# Tuning a nanobody against a Paenibacillus nucleotidyltransferase family protein

The target is a nucleotidyltransferase family protein from Paenibacillus, or possibly one domain of it.

Target sequence: MNEHSLSQSLENCICLLTEACPPETLPWMLGGSCGLVLQGVDIDREPRDIDMYADEAEAGLLHRAWGSWSTDKPEWSVTDRYRSLLSHYRHEQVTAELVGSFTVTTPECRYETVIVEGLWPVGPEYTLGRYIIRLMPLAHELVFNLLREREDRTEAIVRVINREPDQHVEAMRAVWNRCRASSRFAERLCSLCPQVMAGVIPSRIDREAEEE

Starting nanobody, numbered sequentially along the chain: QVQLQESGGGLVQAGGSLRLSCAASGSIFGGSYPGWYRQAPGKEREFVAGIRSDGNTNYADSVKGRFTISRDNAKNTVYLQMNSLKPEDTAVYYCAVLVIRGNEEVKFSGGLRMYWGQGTQVTVSS

This is the structural model for those sequences.
């Protein structure tokens, strides 16, 4: 039937969270393996958990709205590479993680996620049953998986992006505007998604460049 | 400041070959990603081929096996060898280079620039 569908238990959990707090009311976005599958990315293993993303203020409010399913309190998780405000939810056998104010830092790139003013306008809408949710865009997932060195995920995401690259330019611009990256990282991203990056990186036509 | 000048375009019969060259004026620092793009009438500009500083190449599916990109760092020049040309290859071909501007460190997109040449017409007659 549909090659990029989620299990019924995952869909049920996502629908419950959506009904309790619709994303248009209090912005949150679905990411991770669920978001990849719903966008047609082939991954090795079926999703088992739900990953949700929000800005810090919204994460606190969502935690209260989702209190019926909460298993902990929001707590900062800080490592050399990752910084996020995490909280967890459970429905039957399904675990969901809310990732607030997510930042990834490596020697080549610091990437700060911003939902409301950043990724929300460029994240795809997805209809799940009678509910509409918003997905973390593949541009975000590509940069994140590059920075955590998941080559399997990176290759799969790139294949989907490059089928229709122009559709991913605005999302990649939003992600790139939140990156402080080395030239080596930029070269790598350009080699993976050259059509997208040609639309993202500012260009100069020879006549315009001569004026300066 | 980088300026790019393409050469080698022209009219050729289907099945023929052309070699495009792109010479950079000014200073190109290492870490640049030179490549070729093309734009046919009424179509969006599309990626053709690119070559990384370590020599690794990437090609659009439509040109794999027919086109070869190469780079001569000493001459600040990038080449595109186009064999087995088809009418569908008719387009303006642009050289493009990703360059870090000046001596500044890379930061939120502002330190990076794509430089484009003026383009060279390639016309493949049937």

All structures and binding effects here are model predictions, so experiments could tell a different story.

## Step 1

The variant with phenylalanine in place of Gly31, lysine in place of Leu98 and leucine in place of Val106 is predicted to bind far worse than the starting design, which remains the baseline.

Originally, the binder's Gly31 in CDR1 grazes target Glu187. In CDR3, Val106 rests on target Ser183, and Leu98 on target Cys190 and Ile201. The variant cannot be placed reliably. Burying a lysine's charge in that hydrophobic spot is a plausible cause, but the mutations are not tested separately.

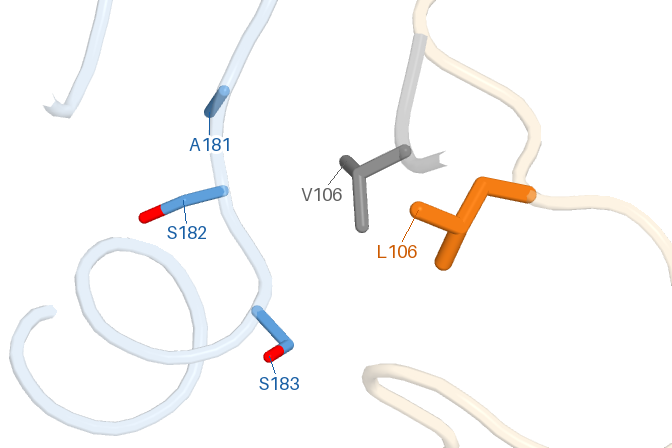
Leucine (orange) in place of Val106 (gray), overlaid on the earlier pose, with target Ala181, Ser182 and Ser183 in blue. Only one of the repeated predictions is pictured each time, with dashes for its possible hydrogen bonds; the text goes by what most predictions agree on, which may be fewer bonds.

## Step 2

Basically, putting arginine in place of Leu98, glycine in place of Ile100, asparagine in place of Arg113 and arginine in place of Tyr115 pushes predicted binding sharply downward. The baseline stays.

These CDR3 mutations disturb Leu98's hydrophobic contact and remove side chains lying against target Ser183 and Pro202. They also put a positive charge where Tyr115 skims target Arg204. Any of this could hurt, and no trustworthy complex emerges to narrow it down.

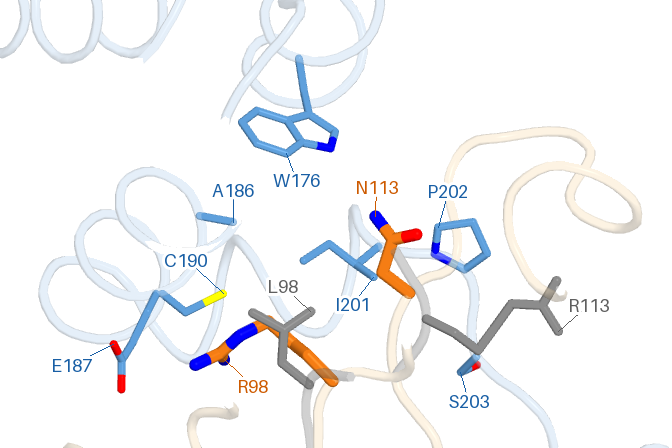
Arginine in place of Leu98 and asparagine in place of Arg113, overlaid on the earlier pose near target Cys190, Ile201 and Pro202.

## Step 3

Predicted affinity with glutamate in place of Ser32 turns out essentially unchanged, so serine stays.

Either side chain at this CDR1 position only brushes target Glu187. Neighboring carboxylates can repel, but the contact is probably too marginal to matter.

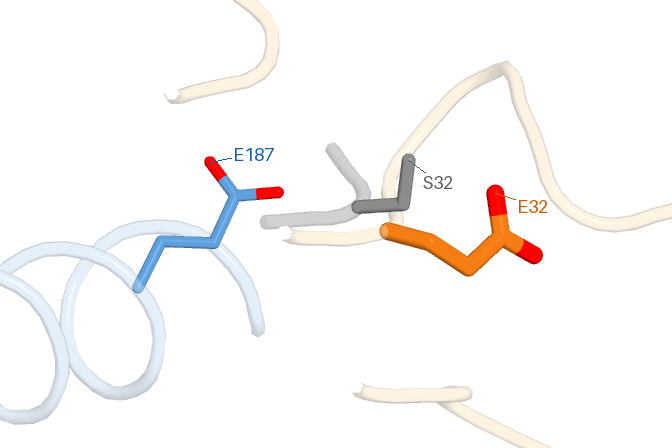
Glutamate in place of Ser32, beside target Glu187.

## Step 4

Consider lysine in place of Tyr33, phenylalanine in place of Leu98, tyrosine in place of Leu112 and phenylalanine in place of Met114. Relative to the baseline, computed affinity is greatly lowered, and the set is dropped.

The binder's Tyr33 in CDR1 covers the target helix at Glu187, Cys190 and Ser191, while the three CDR3 residues converge on target Ile201. The variant has no dependable pose. Aromatic rings may overcrowd that shared site, and lysine may be a poor substitute for tyrosine's flat face.

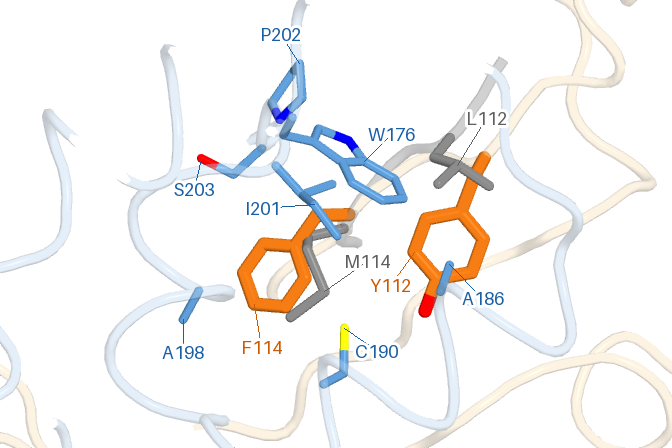
Tyrosine in place of Leu112 and phenylalanine in place of Met114, overlaid on the earlier pose near target Trp176, Ile201 and Pro202.

## Step 5

The variant with glutamate in place of Gly31, lysine in place of Tyr33 and phenylalanine in place of Ser109 is expected to bind much worse and is discarded.

In the baseline, Ser109 in CDR3 lightly touches target Trp176, Asn177 and Pro202, and Gly31 is similarly peripheral. Tyr33 has the most packing to lose, making its replacement the natural suspect, though without a convincing model of the complex that remains a guess.

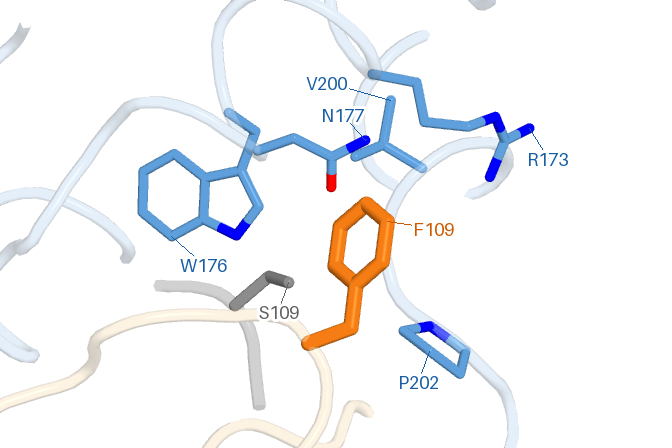
Phenylalanine in place of Ser109, with target Trp176, Asn177 and Pro202.

## Step 6

Valine in place of Leu112 plus tryptophan in place of Tyr115 pushes modelled binding upward. This becomes the baseline.

The smaller valine keeps its contact with target Ile201 but comes away from target Trp176. Tryptophan lies against target Arg204, which tyrosine hardly reaches, and the binder's Arg101 gains a salt bridge to target Glu212. A broad indole ring suits arginine's flat charged group, which may help, although the two mutations share the credit.

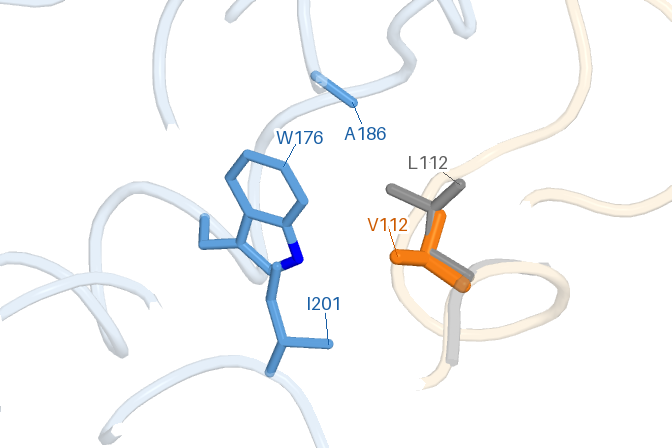
Valine in place of Leu112, with target Trp176, Ala186 and Ile201.

## Step 7

Computed affinity with tyrosine in place of Leu98 turns out lower, so leucine stays.

Leucine nestles among target Ala186, Cys190 and Ile201, whereas tyrosine keeps only Cys190. The binder's Arg101 salt bridge also disappears. This mutation comes alone, so it is direct evidence about position 98: the site appears to prefer a compact aliphatic group to a long ring with a polar tip.

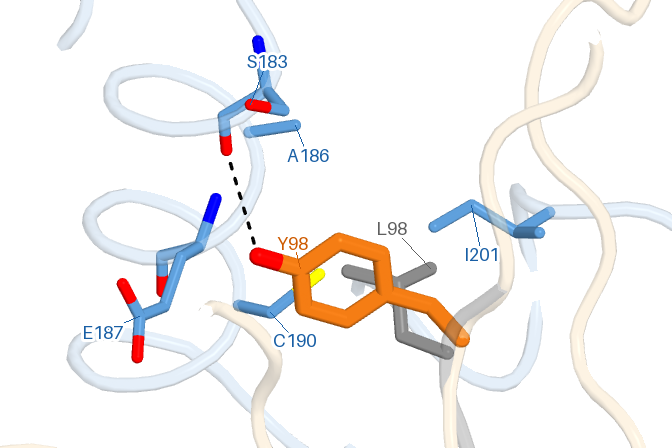
Tyrosine in place of Leu98, with target Ala186, Cys190 and Ile201.

## Step 8

Consider threonine in place of Phe108, proline in place of Ser109 and tyrosine in place of Trp115. Predicted affinity falls far below the baseline, and none is kept.

Proline settles against target Trp176 and Asn177, closer than serine, while binder position 108 makes only glancing contact either way. Tyrosine gives up the packing on target Arg204, and the binder's Arg101 salt bridge is lost. Those losses may contribute, but they don't clearly explain so large a drop.

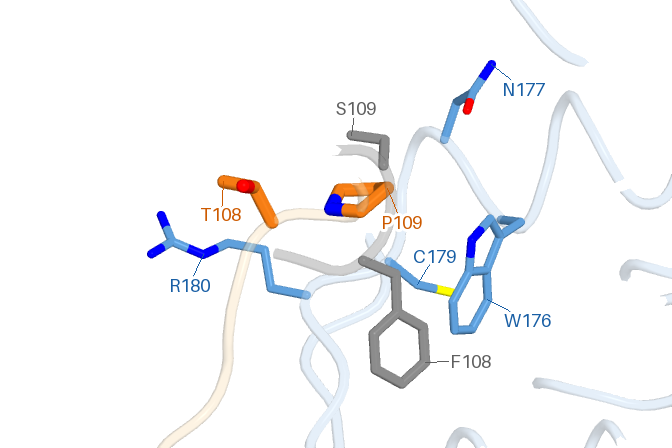
Threonine in place of Phe108 and proline in place of Ser109, with the old binder overlaid on the new pose near target Trp176, Asn177 and Arg180.

## Step 9

The variant with tryptophan in place of Tyr33 is predicted to bind better and becomes the baseline.

Tryptophan retains the contacts with target Glu187, Cys190 and Ser191 and extends to target Pro194. The larger ring probably helps by covering more of this helical face, and proline's nonpolar ring is a good partner for an aromatic side chain.

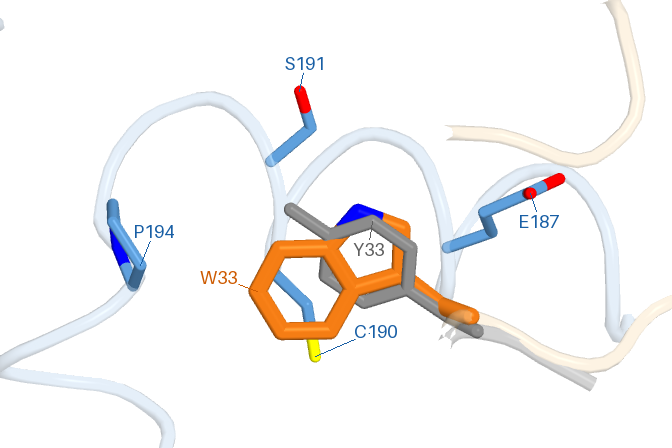
Tryptophan in place of Tyr33, with target Glu187, Cys190, Ser191 and Pro194.

## Step 10

Basically, alanine in place of Arg52 pushes predicted binding upward, and it is carried forward.

This CDR2 arginine leans on target Glu187 and Ser191, which alanine scarcely reaches, so the contacts alone don't explain the gain. The arginine forms no salt bridge with that glutamate, however. Perhaps confining a long, charged side chain costs more than its packing returns.

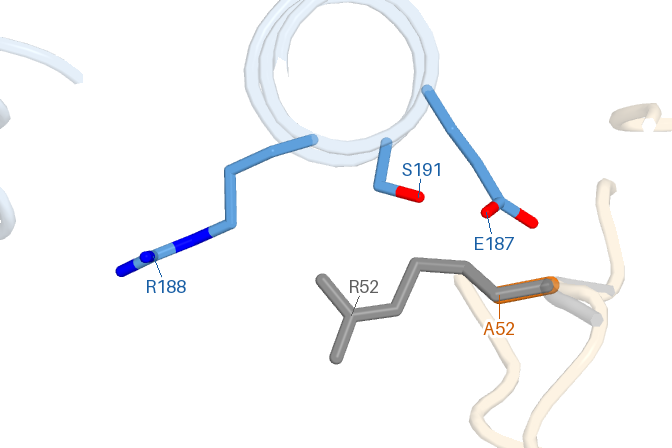
Alanine in place of Arg52, with target Glu187, Arg188 and Ser191.

## Step 11

With leucine in place of Val106, leucine in place of Lys107 and proline in place of Ser109, modelled affinity turns out higher. All three join the baseline.

The backbone hydrogen bond to target Ala181 passes from binder position 106 to 107. Leu106 now spreads over target Glu108, Arg180, Ala181 and Ser182, and Leu107 meets target Ser183, whereas the lysine is hardly engaged. Pro109 sits against target Trp176 and Asn177.

The loop seems to reseat with more nonpolar surface against the target. The same proline appears in the losing set of step 8, so it does not guarantee a gain.

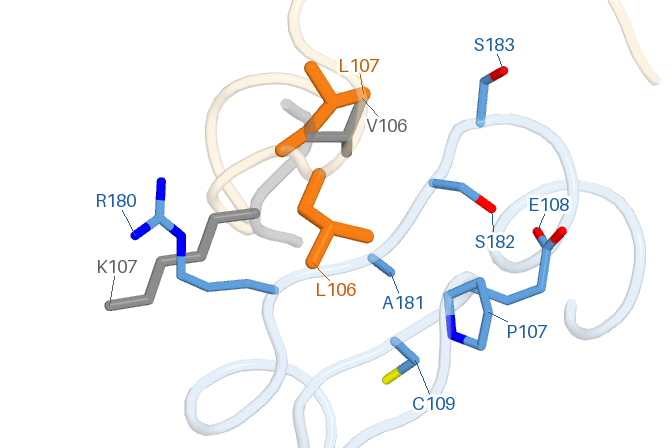
Leucines in place of Val106 and Lys107, with the old binder overlaid on the new pose near target Glu108 and Arg180 through Ser183.

## Step 12

Consider aspartate in place of Leu98 and lysine in place of Arg101. Expected affinity is greatly lowered, and the baseline stands.

By now Arg101 only skirts target Glu208 and Glu211, while Leu98 is surrounded by target Ala186, Glu187, Cys190 and Ile201. No reliable pose is found. Aspartate is the likelier culprit, since it would bury a negative charge beside a glutamate, whereas lysine preserves arginine's charge.

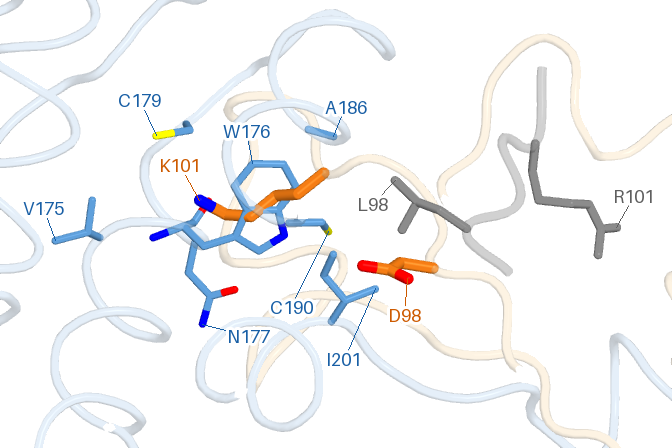
Aspartate in place of Leu98 and lysine in place of Arg101, overlaid on the earlier pose with target Ala186, Cys190 and Ile201.

## Step 13

The variant with methionine in place of Arg113 is predicted to bind about as well and is not adopted.

Arginine rests against target Pro202, while methionine just grazes target Ile201 and Pro202. Losing both charge and packing makes little difference, which suggests this CDR3 side chain contributes little overall.

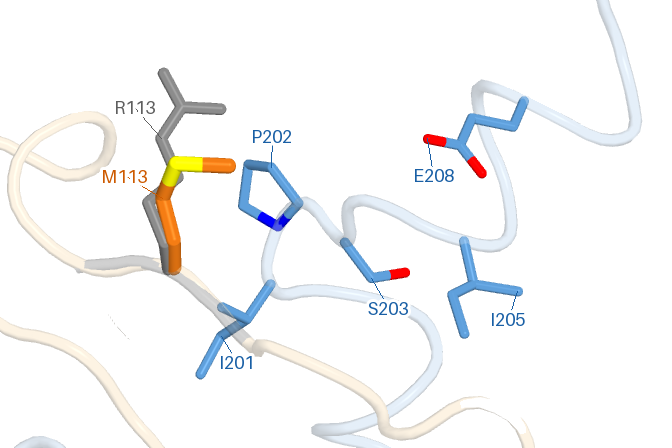
Methionine in place of Arg113, with target Ile201 and Pro202.

## Step 14

Putting leucine in place of Trp33, arginine in place of Asn56 and tyrosine in place of Leu98 pushes computed binding steeply downward. The baseline is retained.

Leu33 no longer reaches target Pro194, and position 56 in CDR2 has no lasting contact either way. Tyr98 trades target Ala186 and Glu187 for Met197 and Ala198, and hydrogen bonds to the target backbone at Pro194 and Ala198. Meanwhile, the binder's framework loses Arg45's hydrogen bond to target Gln195 and Trp116's packing on target Ala198. New contacts, including some elsewhere in CDR3, apparently fail to repay what is lost.

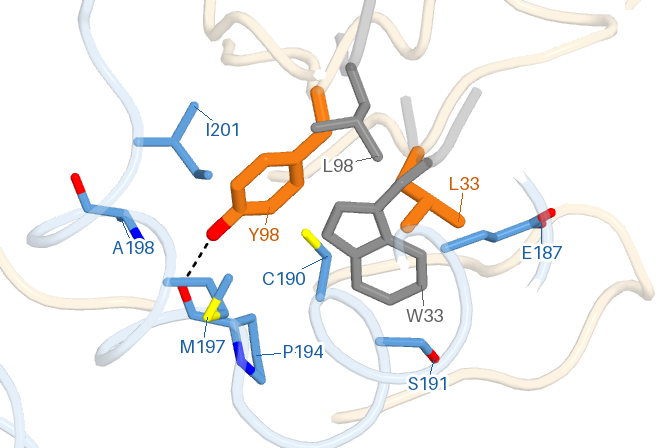
Tyrosine in place of Leu98 and leucine in place of Trp33, with target Cys190, Pro194, Ala198 and Ile201.

## Step 15

Predicted affinity with asparagine in place of Met114 turns out lower, so methionine stays.

Asparagine still touches target Ile201 and keeps the backbone hydrogen bond to target Pro202, even adding one to target Arg204. However, the binder's Leu98 loses contact with target Glu187. A polar amide is probably a poorer neighbor for isoleucine than methionine's flexible, nonpolar chain.

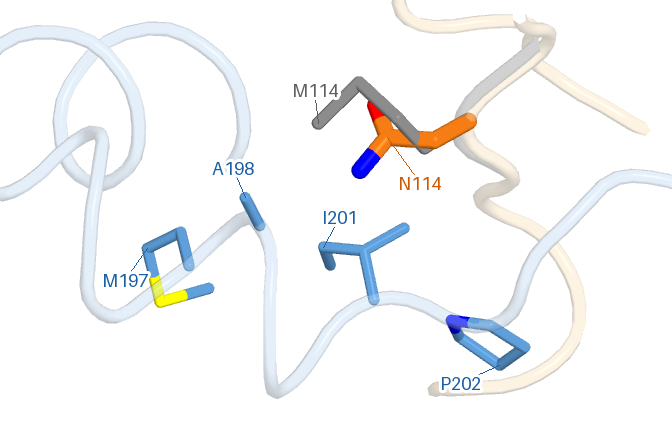
Asparagine in place of Met114, with target Ala198, Ile201 and Pro202.

## Step 16

Consider methionine in place of Pro34, serine in place of Phe108, threonine in place of Arg113 and tyrosine in place of Trp115. Modelled affinity is raised, making this the baseline.

Thr113 and Tyr115 both lie against target Arg204, so that contact does not require tryptophan here. Ser108 gives up phenylalanine's contact with target Arg180, and framework Phe47 loses its packing on target Gln195.

Met34 makes no stable contact, but neighboring Trp33 gains hydrogen bonds to target Glu187 and Ser191, and the binder's Asn58 closes onto that serine. Removing proline may let CDR1 settle better, though no mutation is isolated.

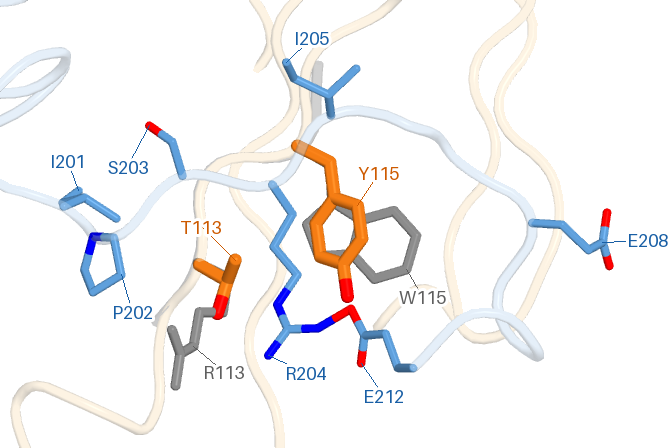
Threonine in place of Arg113 and tyrosine in place of Trp115, with target Pro202 and Arg204.

## Step 17

The variant with isoleucine in place of Ser32, proline in place of Glu105, aspartate in place of Gly111 and glutamate in place of Thr113 is expected to bind about as well. The baseline stays.

Binder positions 32, 105 and 111 have little or no contact before or after. Glu113 swaps packing on target Arg204 for a salt bridge to target Arg207, while framework Trp116 loses its backbone hydrogen bond to target Asp206. The gain and losses may simply cancel.

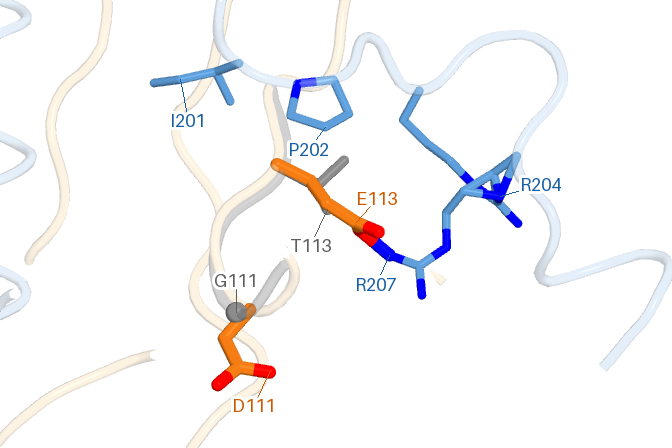
Glutamate in place of Thr113 and aspartate in place of Gly111, with target Arg204 and Arg207.

## What this target wants

The best design comes from step 16 and is predicted to bind far better than the start, with a confidently modelled interface. Its new residues are Trp33, Met34, Ala52, Leu106, Leu107, Ser108, Pro109, Val112 and Thr113, with position 115 back at tyrosine.

Final sequence: QVQLQESGGGLVQAGGSLRLSCAASGSIFGGSWMGWYRQAPGKEREFVAGIASDGNTNYADSVKGRFTISRDNAKNTVYLQMNSLKPEDTAVYYCAVLVIRGNEELLSPGGVTMYWGQGTQVTVSS

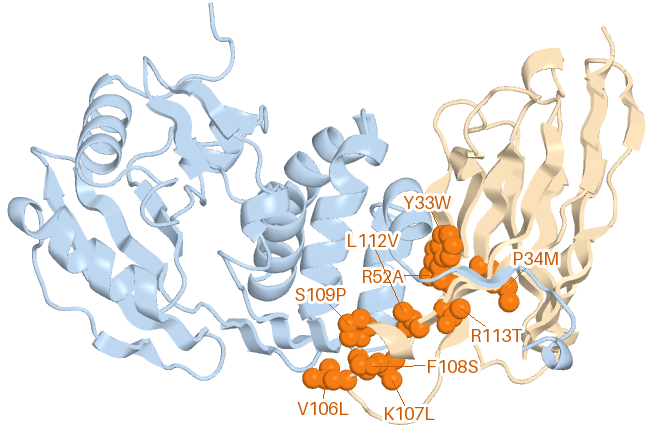
The final complex, with the target pale blue, the binder pale orange and side chains that differ from the start as orange spheres.

The predictions favor a nonpolar, nonaromatic core around target Cys190 and Ile201, supplied by the binder's Leu98, Val112 and Met114. Beside it, they favor tryptophan at binder position 33, covering the target from Glu187 to Pro194, and a small side chain at binder position 52.

In CDR3, Leu106, Leu107 and Pro109 are favored as a group along the target's Trp176 to Ser183 stretch. The binder's Met114 and Trp116 pair their backbones with the target's Pro202 to Asp206 segment, while an aromatic residue at 115 meets target Arg204. The binder's Tyr37, Arg45, Phe47, Ser53 and Asn58 add hydrogen bonds to the helical face, though no step tests them.

Above all, the predictions argue against replacing Leu98 with a charged or aromatic residue: every such variant fares worse, although only tyrosine is tested alone. They also disfavor asparagine at 114 and combinations that remove the ring at 33. Binder positions 32 and 113 look much more tolerant.